# Side-chain chemistry in a minibinder against a Fibrobacter Mor domain protein

The site posed a problem of mixed chemistry: aliphatic and aromatic side chains lay beside lysines, acidic residues and exposed backbone. Covering such a surface displaces water, which generally pays off at nonpolar groups but carries a cost at polar ones left without a partner. The target was a Mor transcription activator domain-containing protein from an unclassified Fibrobacter.

Target sequence: METINFTVGKNDYQLICHTGFEALNLDRKVLGLIGRMAQMGIDISNEIDAFATLASTISELSEKDFRWLVETTLSRVTVVNKGQKHHRLDSCDAIAEQFAANRSELYTILLKVWKLEKLSPFVEAPATEQAGT

The binder had 72 residues, arranged as an N-terminal loop and three helices.

Starting sequence: SIVNYNDPDEDRAFLILFIGFIYFVQMTGDPNISKKKRKKYLKYFKMAAKKVKKLSPYYGKIIKGWEKIADQ

Computed backbone of the complex, before any changes:
């Protein structure tokens, strides 16, 4: 089990990566989201505004998909700001309270967690898998 | 163990890589995609790849592998 500390804006976070089936489930769900976005034919033409484009795309999800994505992604993240009581982002209320005044930070954290979870399309394939033929 | 990971270039590279992956899936995952639409997505994908390679050798290697597939 790996514990990762990171900072976004003025807040400090700690991620304990998903393990076992929970990690596979997160990977599968994010890939499914990407597949759905690709199937929708979303025209993402402004690469300079890549963050805004991604945030807009995520915000267009159904409430159910958005809630699931955010809750699952952040469920193992704890806010660990110095001098404050630590609190885990494992409920809709906790997430809403944390990001109410800075909603762009929510999307930044989602991307950060997905990067740190080393989701399958975004890591180099093991040499044995590539060379197994 | 506890690992501190704050790398703005790697974080920005990942964002662009994520967007690049969506273009990649649009090009390669739709067997009915028009040639015009595929060419447009390839252009955007190549722009993303250029930026990723500049920001991150690690992610640059990954997107270069995707470029090989996309160019087929």
């Amino acid at each position: 089990m790996e514990t990762i500390n990171f900072t976004v804006g003025k807040n400090d976070y700690q991620l304990i990566c998903h393990t076992g089936f929970e990690a596979l489930n997160l990977d599968r769900k994010v890939l499914g989201l990407i597949g759905r976005m690709a199937q929708m034919g979303i025209d993402i033409s402004n690469e300079i505004d890549a963050f805004a484009t991604l945030a807009s795309t995520i915000s267009e999800l159904s409430e159910k998909d958005f809630r699931w994505l955010v809750e699952t992604t952040l469920s193992r993240v704890t806010v660990v700001n110095k001098g404050q009581k630590h609190h885990r982002l494992d409920s809709c209320d906790a997430i809403a309270e944390q990001f109410a005044a800075n909603r762009s930070e929510l999307y930044t954290i989602l991307l950060k967690v997905w990067k740190l979870e080393k989701l399958s399309p975004f890591v180099e394939a093991p040499a044995t898998e590539q060379a197994g033929t | 163990s506890i690992v501190n990971y704050n790398d703005p270039d790697e974080d920005r590279a990942f964002l662009i890589l994520f967007i690049g992956f969506i273009y990649f899936v649009q090009m390669t995952g739709d067997p009915n995609i028009s040639k015009k639409k595929r060419k447009k997505y390839l252009k955007y994908f190549k722009m993303a790849a250029k930026k990723v390679k500049k920001l991150s050798p690690y992610y640059g290697k990954i997107i270069k592998g995707w470029e090989k597939i996309a160019d087929q």

All structures and binding outcomes here were predicted in silico, not measured. Each variant was built on the current lead, initially the starting design, and substitutions always refer to the binder.

## 1. I62Y

The predicted binding outcome for I62Y, compared with the current lead, was a large loss. In helix 3, the binder's I62 had rested against target F122, V123 and E124. The variant could not be placed reliably on the target, so a poor fit for the larger, more polar tyrosine was only an inference.

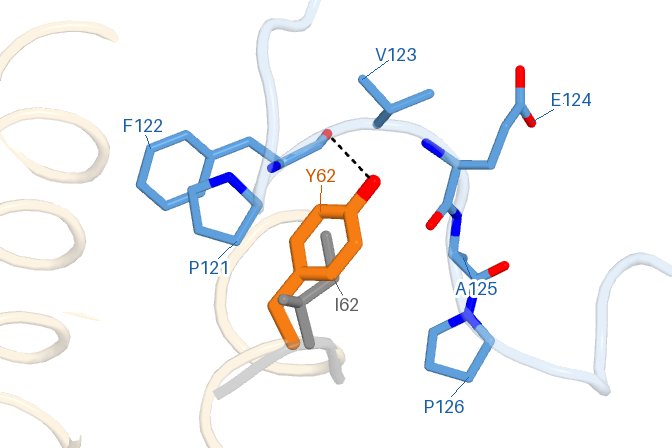
I62Y beside target P121 through P126, with the old side chain in gray, the new one in orange and target residues in blue. The close-ups each come from a single predicted structure, whose polar contacts are dashed; a bond that most other predictions lack is treated as absent in the text.

## 2. F18V + Y59E

The computed effect of F18V + Y59E on binding was a severe reduction. Binder F18 had reached from helix 1 into a pocket lined by target V30, I34, L54, W114 and F122, whereas Y59 only grazed target K115 and F122. No dependable complex emerged. Valine plausibly underfilled the pocket, although the new glutamate may have contributed.

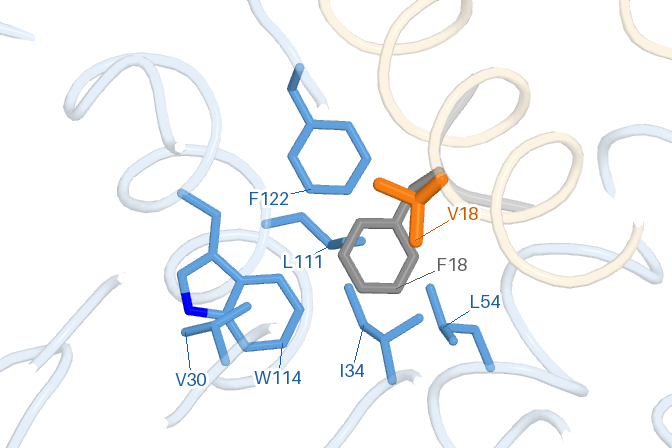
F18V among target V30, I34, L54, L111, W114 and F122.

## 3. F14D

For the F14D variant, predicted binding deteriorated sharply. The binder's ring had lain against target L111, W114, K115 and F122, and without it the binding arrangement was uncertain. Aspartate probably both removed nonpolar contact and placed a charge where shedding water would be costly, despite the nearby lysine.

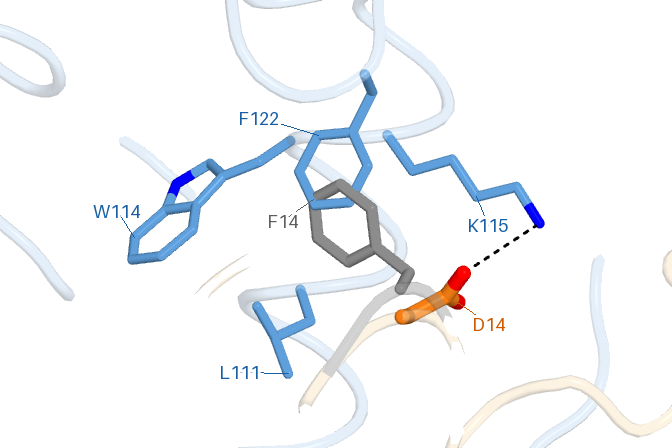
F14D with target L111, W114, K115 and F122.

## 4. Q26M

The Q26M variant was assessed next, and its modelled binding was on par with the current lead's. Glutamine had touched target A38 and hydrogen-bonded to the backbone of target I42. Methionine made nonpolar contact with both, perhaps offsetting the missing bond. A backbone bond from binder S1 to target T3 also disappeared. The substitution was not kept.

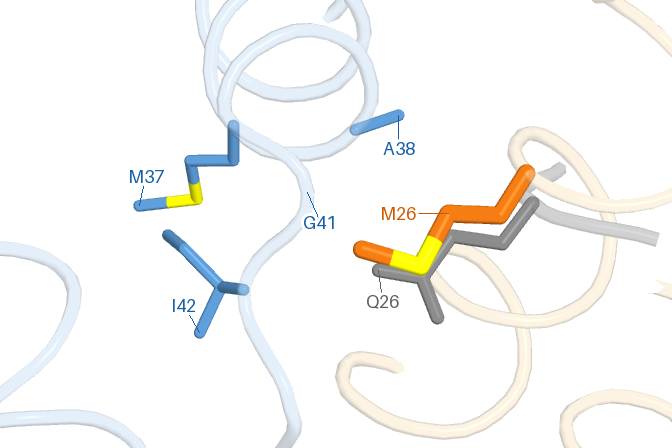
Q26M near target M37, A38, G41 and I42.

## 5. V3I + P57K

For V3I + P57K, the predicted outcome was a wash. Binder position 3 retained its backbone hydrogen bonds to target T3 and N5, which require no particular side chain, and isoleucine added contact with target E2. Neither residue at binder position 57 engaged the target consistently. The starting design remained the current lead.

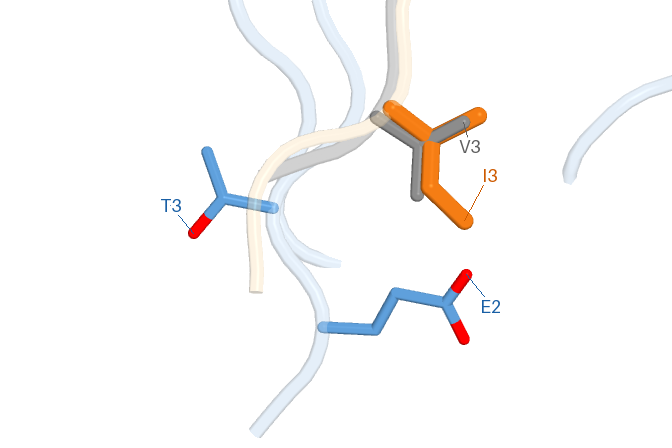
V3I alongside target E2 and T3.

## 6. E10L + I22R

The expected effect of E10L + I22R on binding was a reduction. Binder I22 had nestled against target M37 and I44, while arginine instead met target I42 and bonded to its backbone. Binder L10 leaned on target K115, which glutamate had only skimmed, and the binder's N-terminus let go of target T3. Putting a charge in a nonpolar patch was a plausible cause, but I22R was not tested alone.

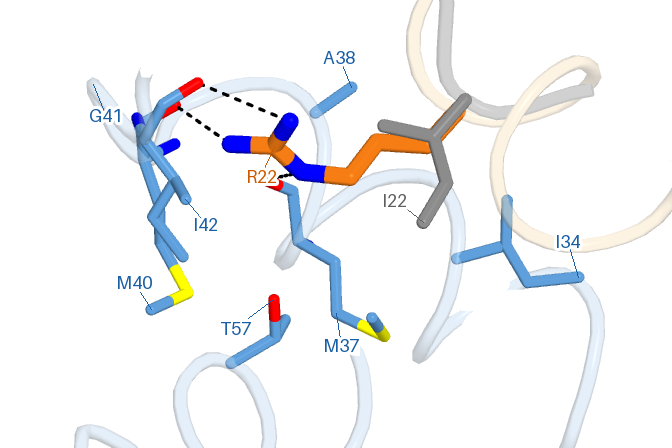
I22R with target I34, M37, A38, M40 and I42.

## 7. D11W + L15R

With D11W + L15R, modelled binding deteriorated greatly. Binder D11 had formed salt bridges with target K112 and K115, and binder L15 had sat among target A50, F51, L54 and L111. The variant had no trustworthy bound structure. Removing a paired charge, introducing one into nonpolar surroundings, or both could have been responsible.

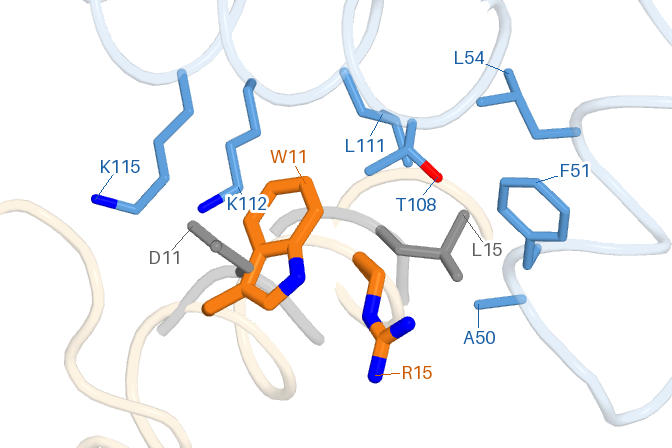
D11W + L15R amid target A50, F51, L54, L111, K112 and K115.

## 8. Y5P

The Y5P variant had stronger predicted binding than the current lead and replaced it. Proline kept the contact with target I4 and the backbone hydrogen bond to target K112. It gave up target L116 and the backbone bond to target N5, consistent with its lack of an amide hydrogen.

Elsewhere, the binder's first residues released target T3, while binder V3 met target K115, binder I22 reached target A38, and binder R12 formed a salt bridge with target E47. Proline restricts backbone motion and may have favored a better-seated loop.

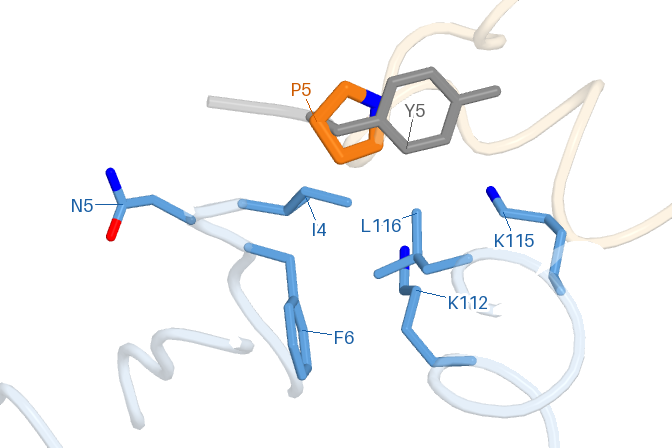
Y5P near target I4, N5, F6, K112, K115 and L116.

## 9. I16F + Q26K

The computed binding outcome for I16F + Q26K was a gain, and both were carried forward. Binder I16 had lacked a lasting partner, whereas phenylalanine reached target A50. Binder Q26, by then bonded to the backbone of target A38, gave way to a lysine that also bonded to the backbone of target M40, as suits a flexible donor near carbonyls. Binder F18 picked up target L111. Neither substitution could be credited alone.

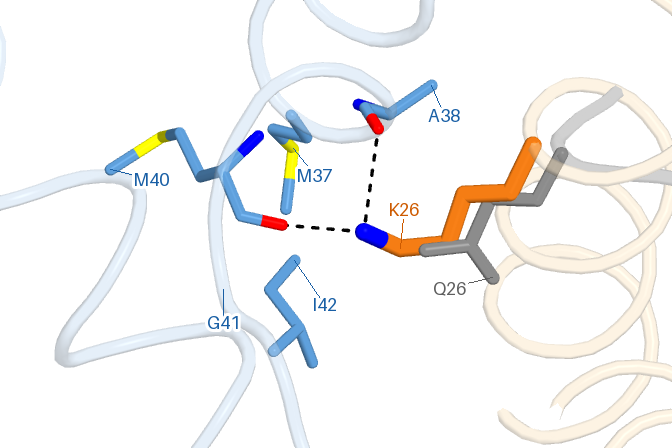
Q26K beside target M37, A38, M40, G41 and I42.

## 10. I22V + Y59H

The effect of I22V + Y59H on predicted binding was neutral, and the pair was set aside. Valine kept the contact with target M37 and also touched A38, while histidine took over tyrosine's contact with target K115. Binder F16 gained target N46, but binder F18 lost target L111 and binder Y58 lost its bond to the target E124 backbone. A smaller nonpolar residue appeared adequate at position 22.

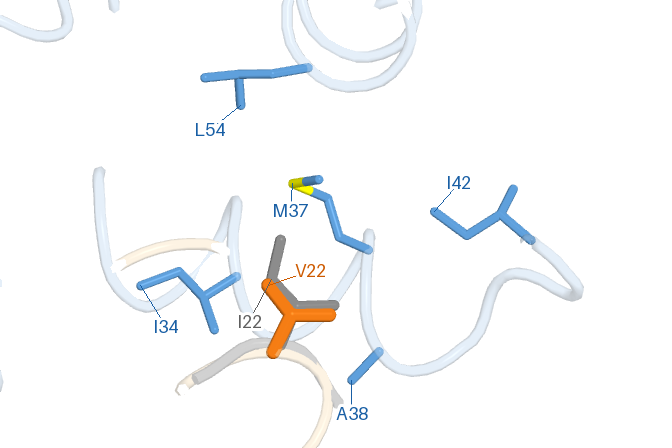
I22V among target I34, M37, A38, I42 and L54.

## 11. F16L + F21M

For F16L + F21M, binding was predicted to deteriorate. Binder L16 no longer reached target A50, and binder M21 kept target I34 but relinquished P121 and F122. Neighboring interactions with target F6, L111 and the E124 backbone also lapsed. Both replacements covered less nonpolar surface, a likely explanation that did not separate their contributions.

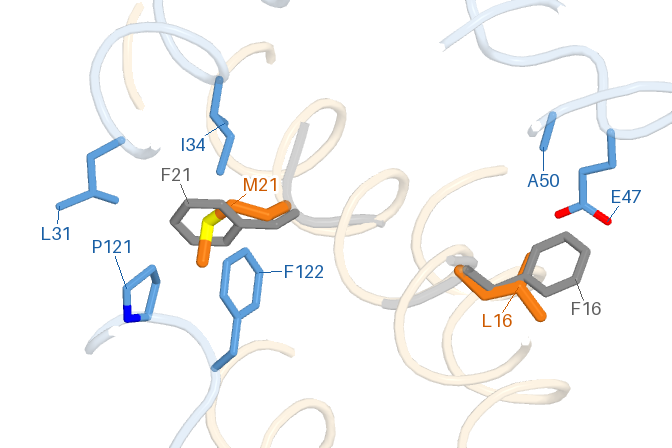
F16L + F21M with target I34, E47, A50, P121 and F122.

## 12. F21L + A48F

When F21L + A48F was assessed, its modelled binding was stronger, and it became the current lead. Leucine preserved the contacts with target I34, P121 and F122, so binder position 21 did not need a ring to make them. In helix 2, phenylalanine reached target I44 and N46, where alanine had made no regular contact. Binder M47 also gained target N46, and binder I62 regained target F122. The added coverage plausibly helped, though neither substitution was isolated.

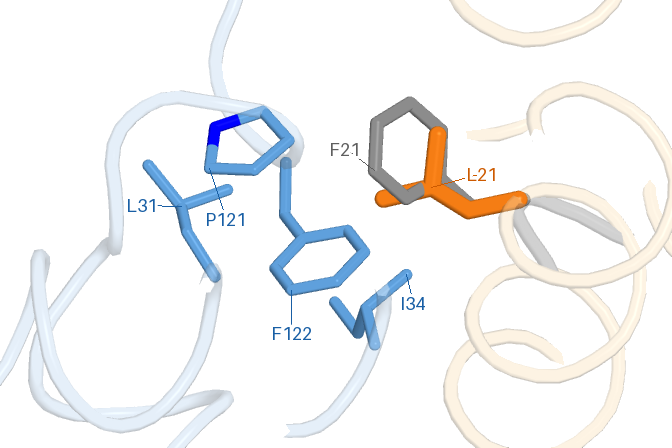
F21L beside target L31, I34, P121 and F122.

## 13. D11L + Y59W

The predicted outcome for D11L + Y59W was a heavy loss. Leucine touched target L111, K112 and K115 but could not replace aspartate's salt bridges to the lysines. Tryptophan kept target K115 and added F122, while other contacts came and went. Lost charge pairing was the likeliest reason, consistent with the D11W variant, although both carried a second substitution.

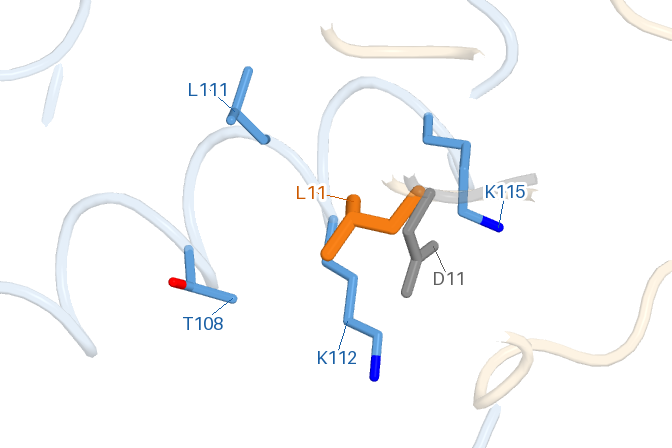
D11L with target T108, L111, K112 and K115.

## 14. F48Y + K51E

Judged against the current lead, the computed effect of F48Y + K51E was neutral. Tyrosine stayed against target I44 and bonded to its backbone but left target N46. At binder position 51, a salt bridge to target E47 became a close approach of like charges. Either water screened the repulsion or the new bond may have compensated. Neither substitution was retained.

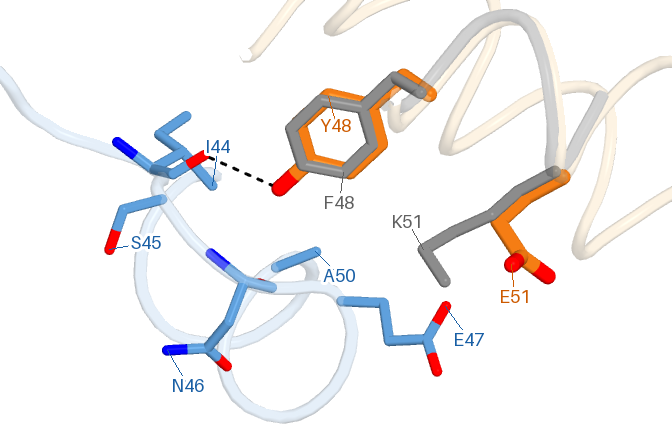
F48Y + K51E near target I44, S45, N46, E47 and A50.

## 15. Y58E + K61E

For Y58E + K61E, expected binding persisted essentially unchanged, and the current lead stood. Binder Y58 had bonded to the backbone of target E124, and binder K61 had paired with its charge. Neither glutamate held on to the target. Binder W66 gained target P126 as binder Y59 lost target K115. The interactions at this edge apparently contributed little overall.

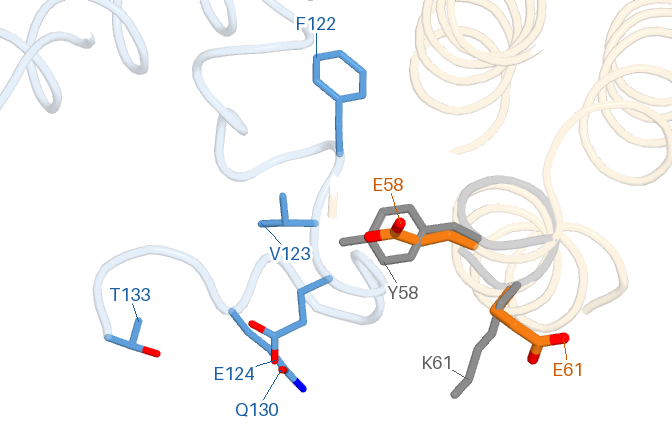
Y58E + K61E with target F122, V123, E124, Q130 and T133.

## 16. F18L + Y23I

The F18L + Y23I variant showed weaker predicted binding than the current lead. Leucine retained most of the pocket but lost target L111, and isoleucine touched target I44 without tyrosine's hydrogen bond to its backbone. Other contacts shifted around target I44 through A50. Poorer pocket filling would fit the larger loss with F18V + Y59E, but the missing bond could also have mattered.

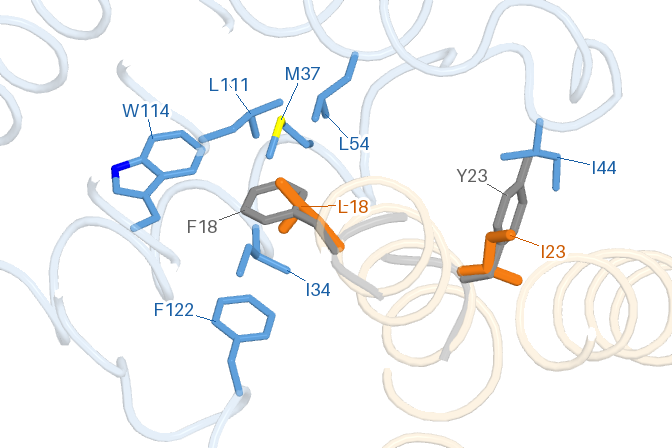
F18L + Y23I among target I34, I44, L54, L111, W114 and F122.

## 17. I2Q

The modelled outcome for I2Q was a wash, and it was not adopted. By this stage binder I2 had no persistent contact with the target, and glutamine made none either. A free terminal position probably had little preference between them.

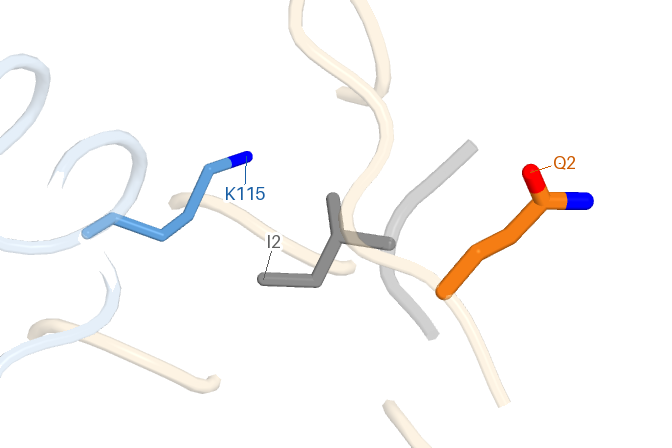
I2Q shown with target K115.

## 18. L17V + I19V

The predicted effect of L17V + I19V on binding was neutral, leaving the current lead in place. Binder V17 still met target F122, and binder V19 kept target I44 while exchanging A50 for L54. Binder L15 picked up target A50, and binder F48 reached target E47. Neighboring side chains seemed able to absorb this modest trimming.

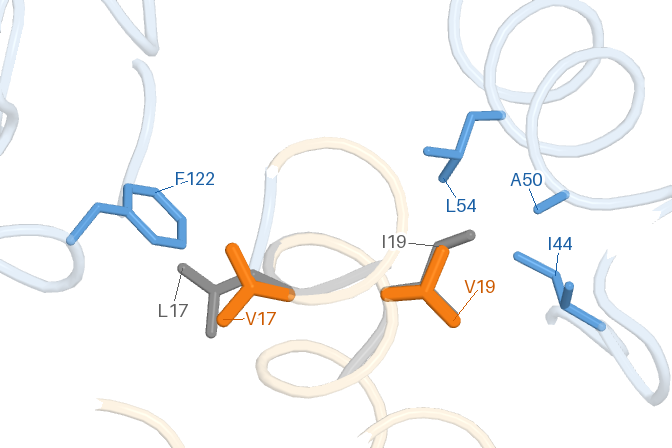
L17V + I19V beside target I44, A50, L54 and F122.

## The final design and what the target favored

The best design carried Y5P + I16F + F21L + Q26K + A48F, and its predicted binding was far better than that of the start.

Final sequence: SIVNPNDPDEDRAFLFLFIGLIYFVKMTGDPNISKKKRKKYLKYFKMFAKKVKKLSPYYGKIIKGWEKIADQ

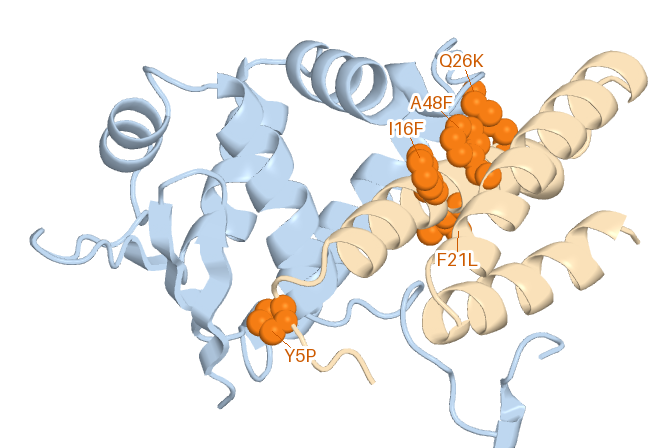
The final complex, with the target in pale blue, the binder in pale orange and side chains that differ from the start as orange spheres.

The predictions favored an interface carried by binder helix 1, with F14 and F18 against target L111, W114 and F122, and an acidic D11 facing target K112 and K115. Of these binder positions, only F14 was tested alone. In helix 3, isoleucine was strongly preferred to tyrosine at position 62.

Around this core, the favored binder had proline at 5, nonpolar residues at 15 and 22, aromatic rings at 16 and 48, and a residue at 21 able to span target I34, P121 and F122. Binder Y23 and K26 supplied hydrogen bonds to the target backbone. Apart from proline, these preferences rested on paired substitutions. Binder positions 2, 3, 17, 19, 51, 57, 58 and 61 tolerated the changes tried.

The predictions disfavored variants that shrank the central aromatic residues, put charge into the nonpolar face, or traded the aspartate's salt bridges for hydrophobic bulk.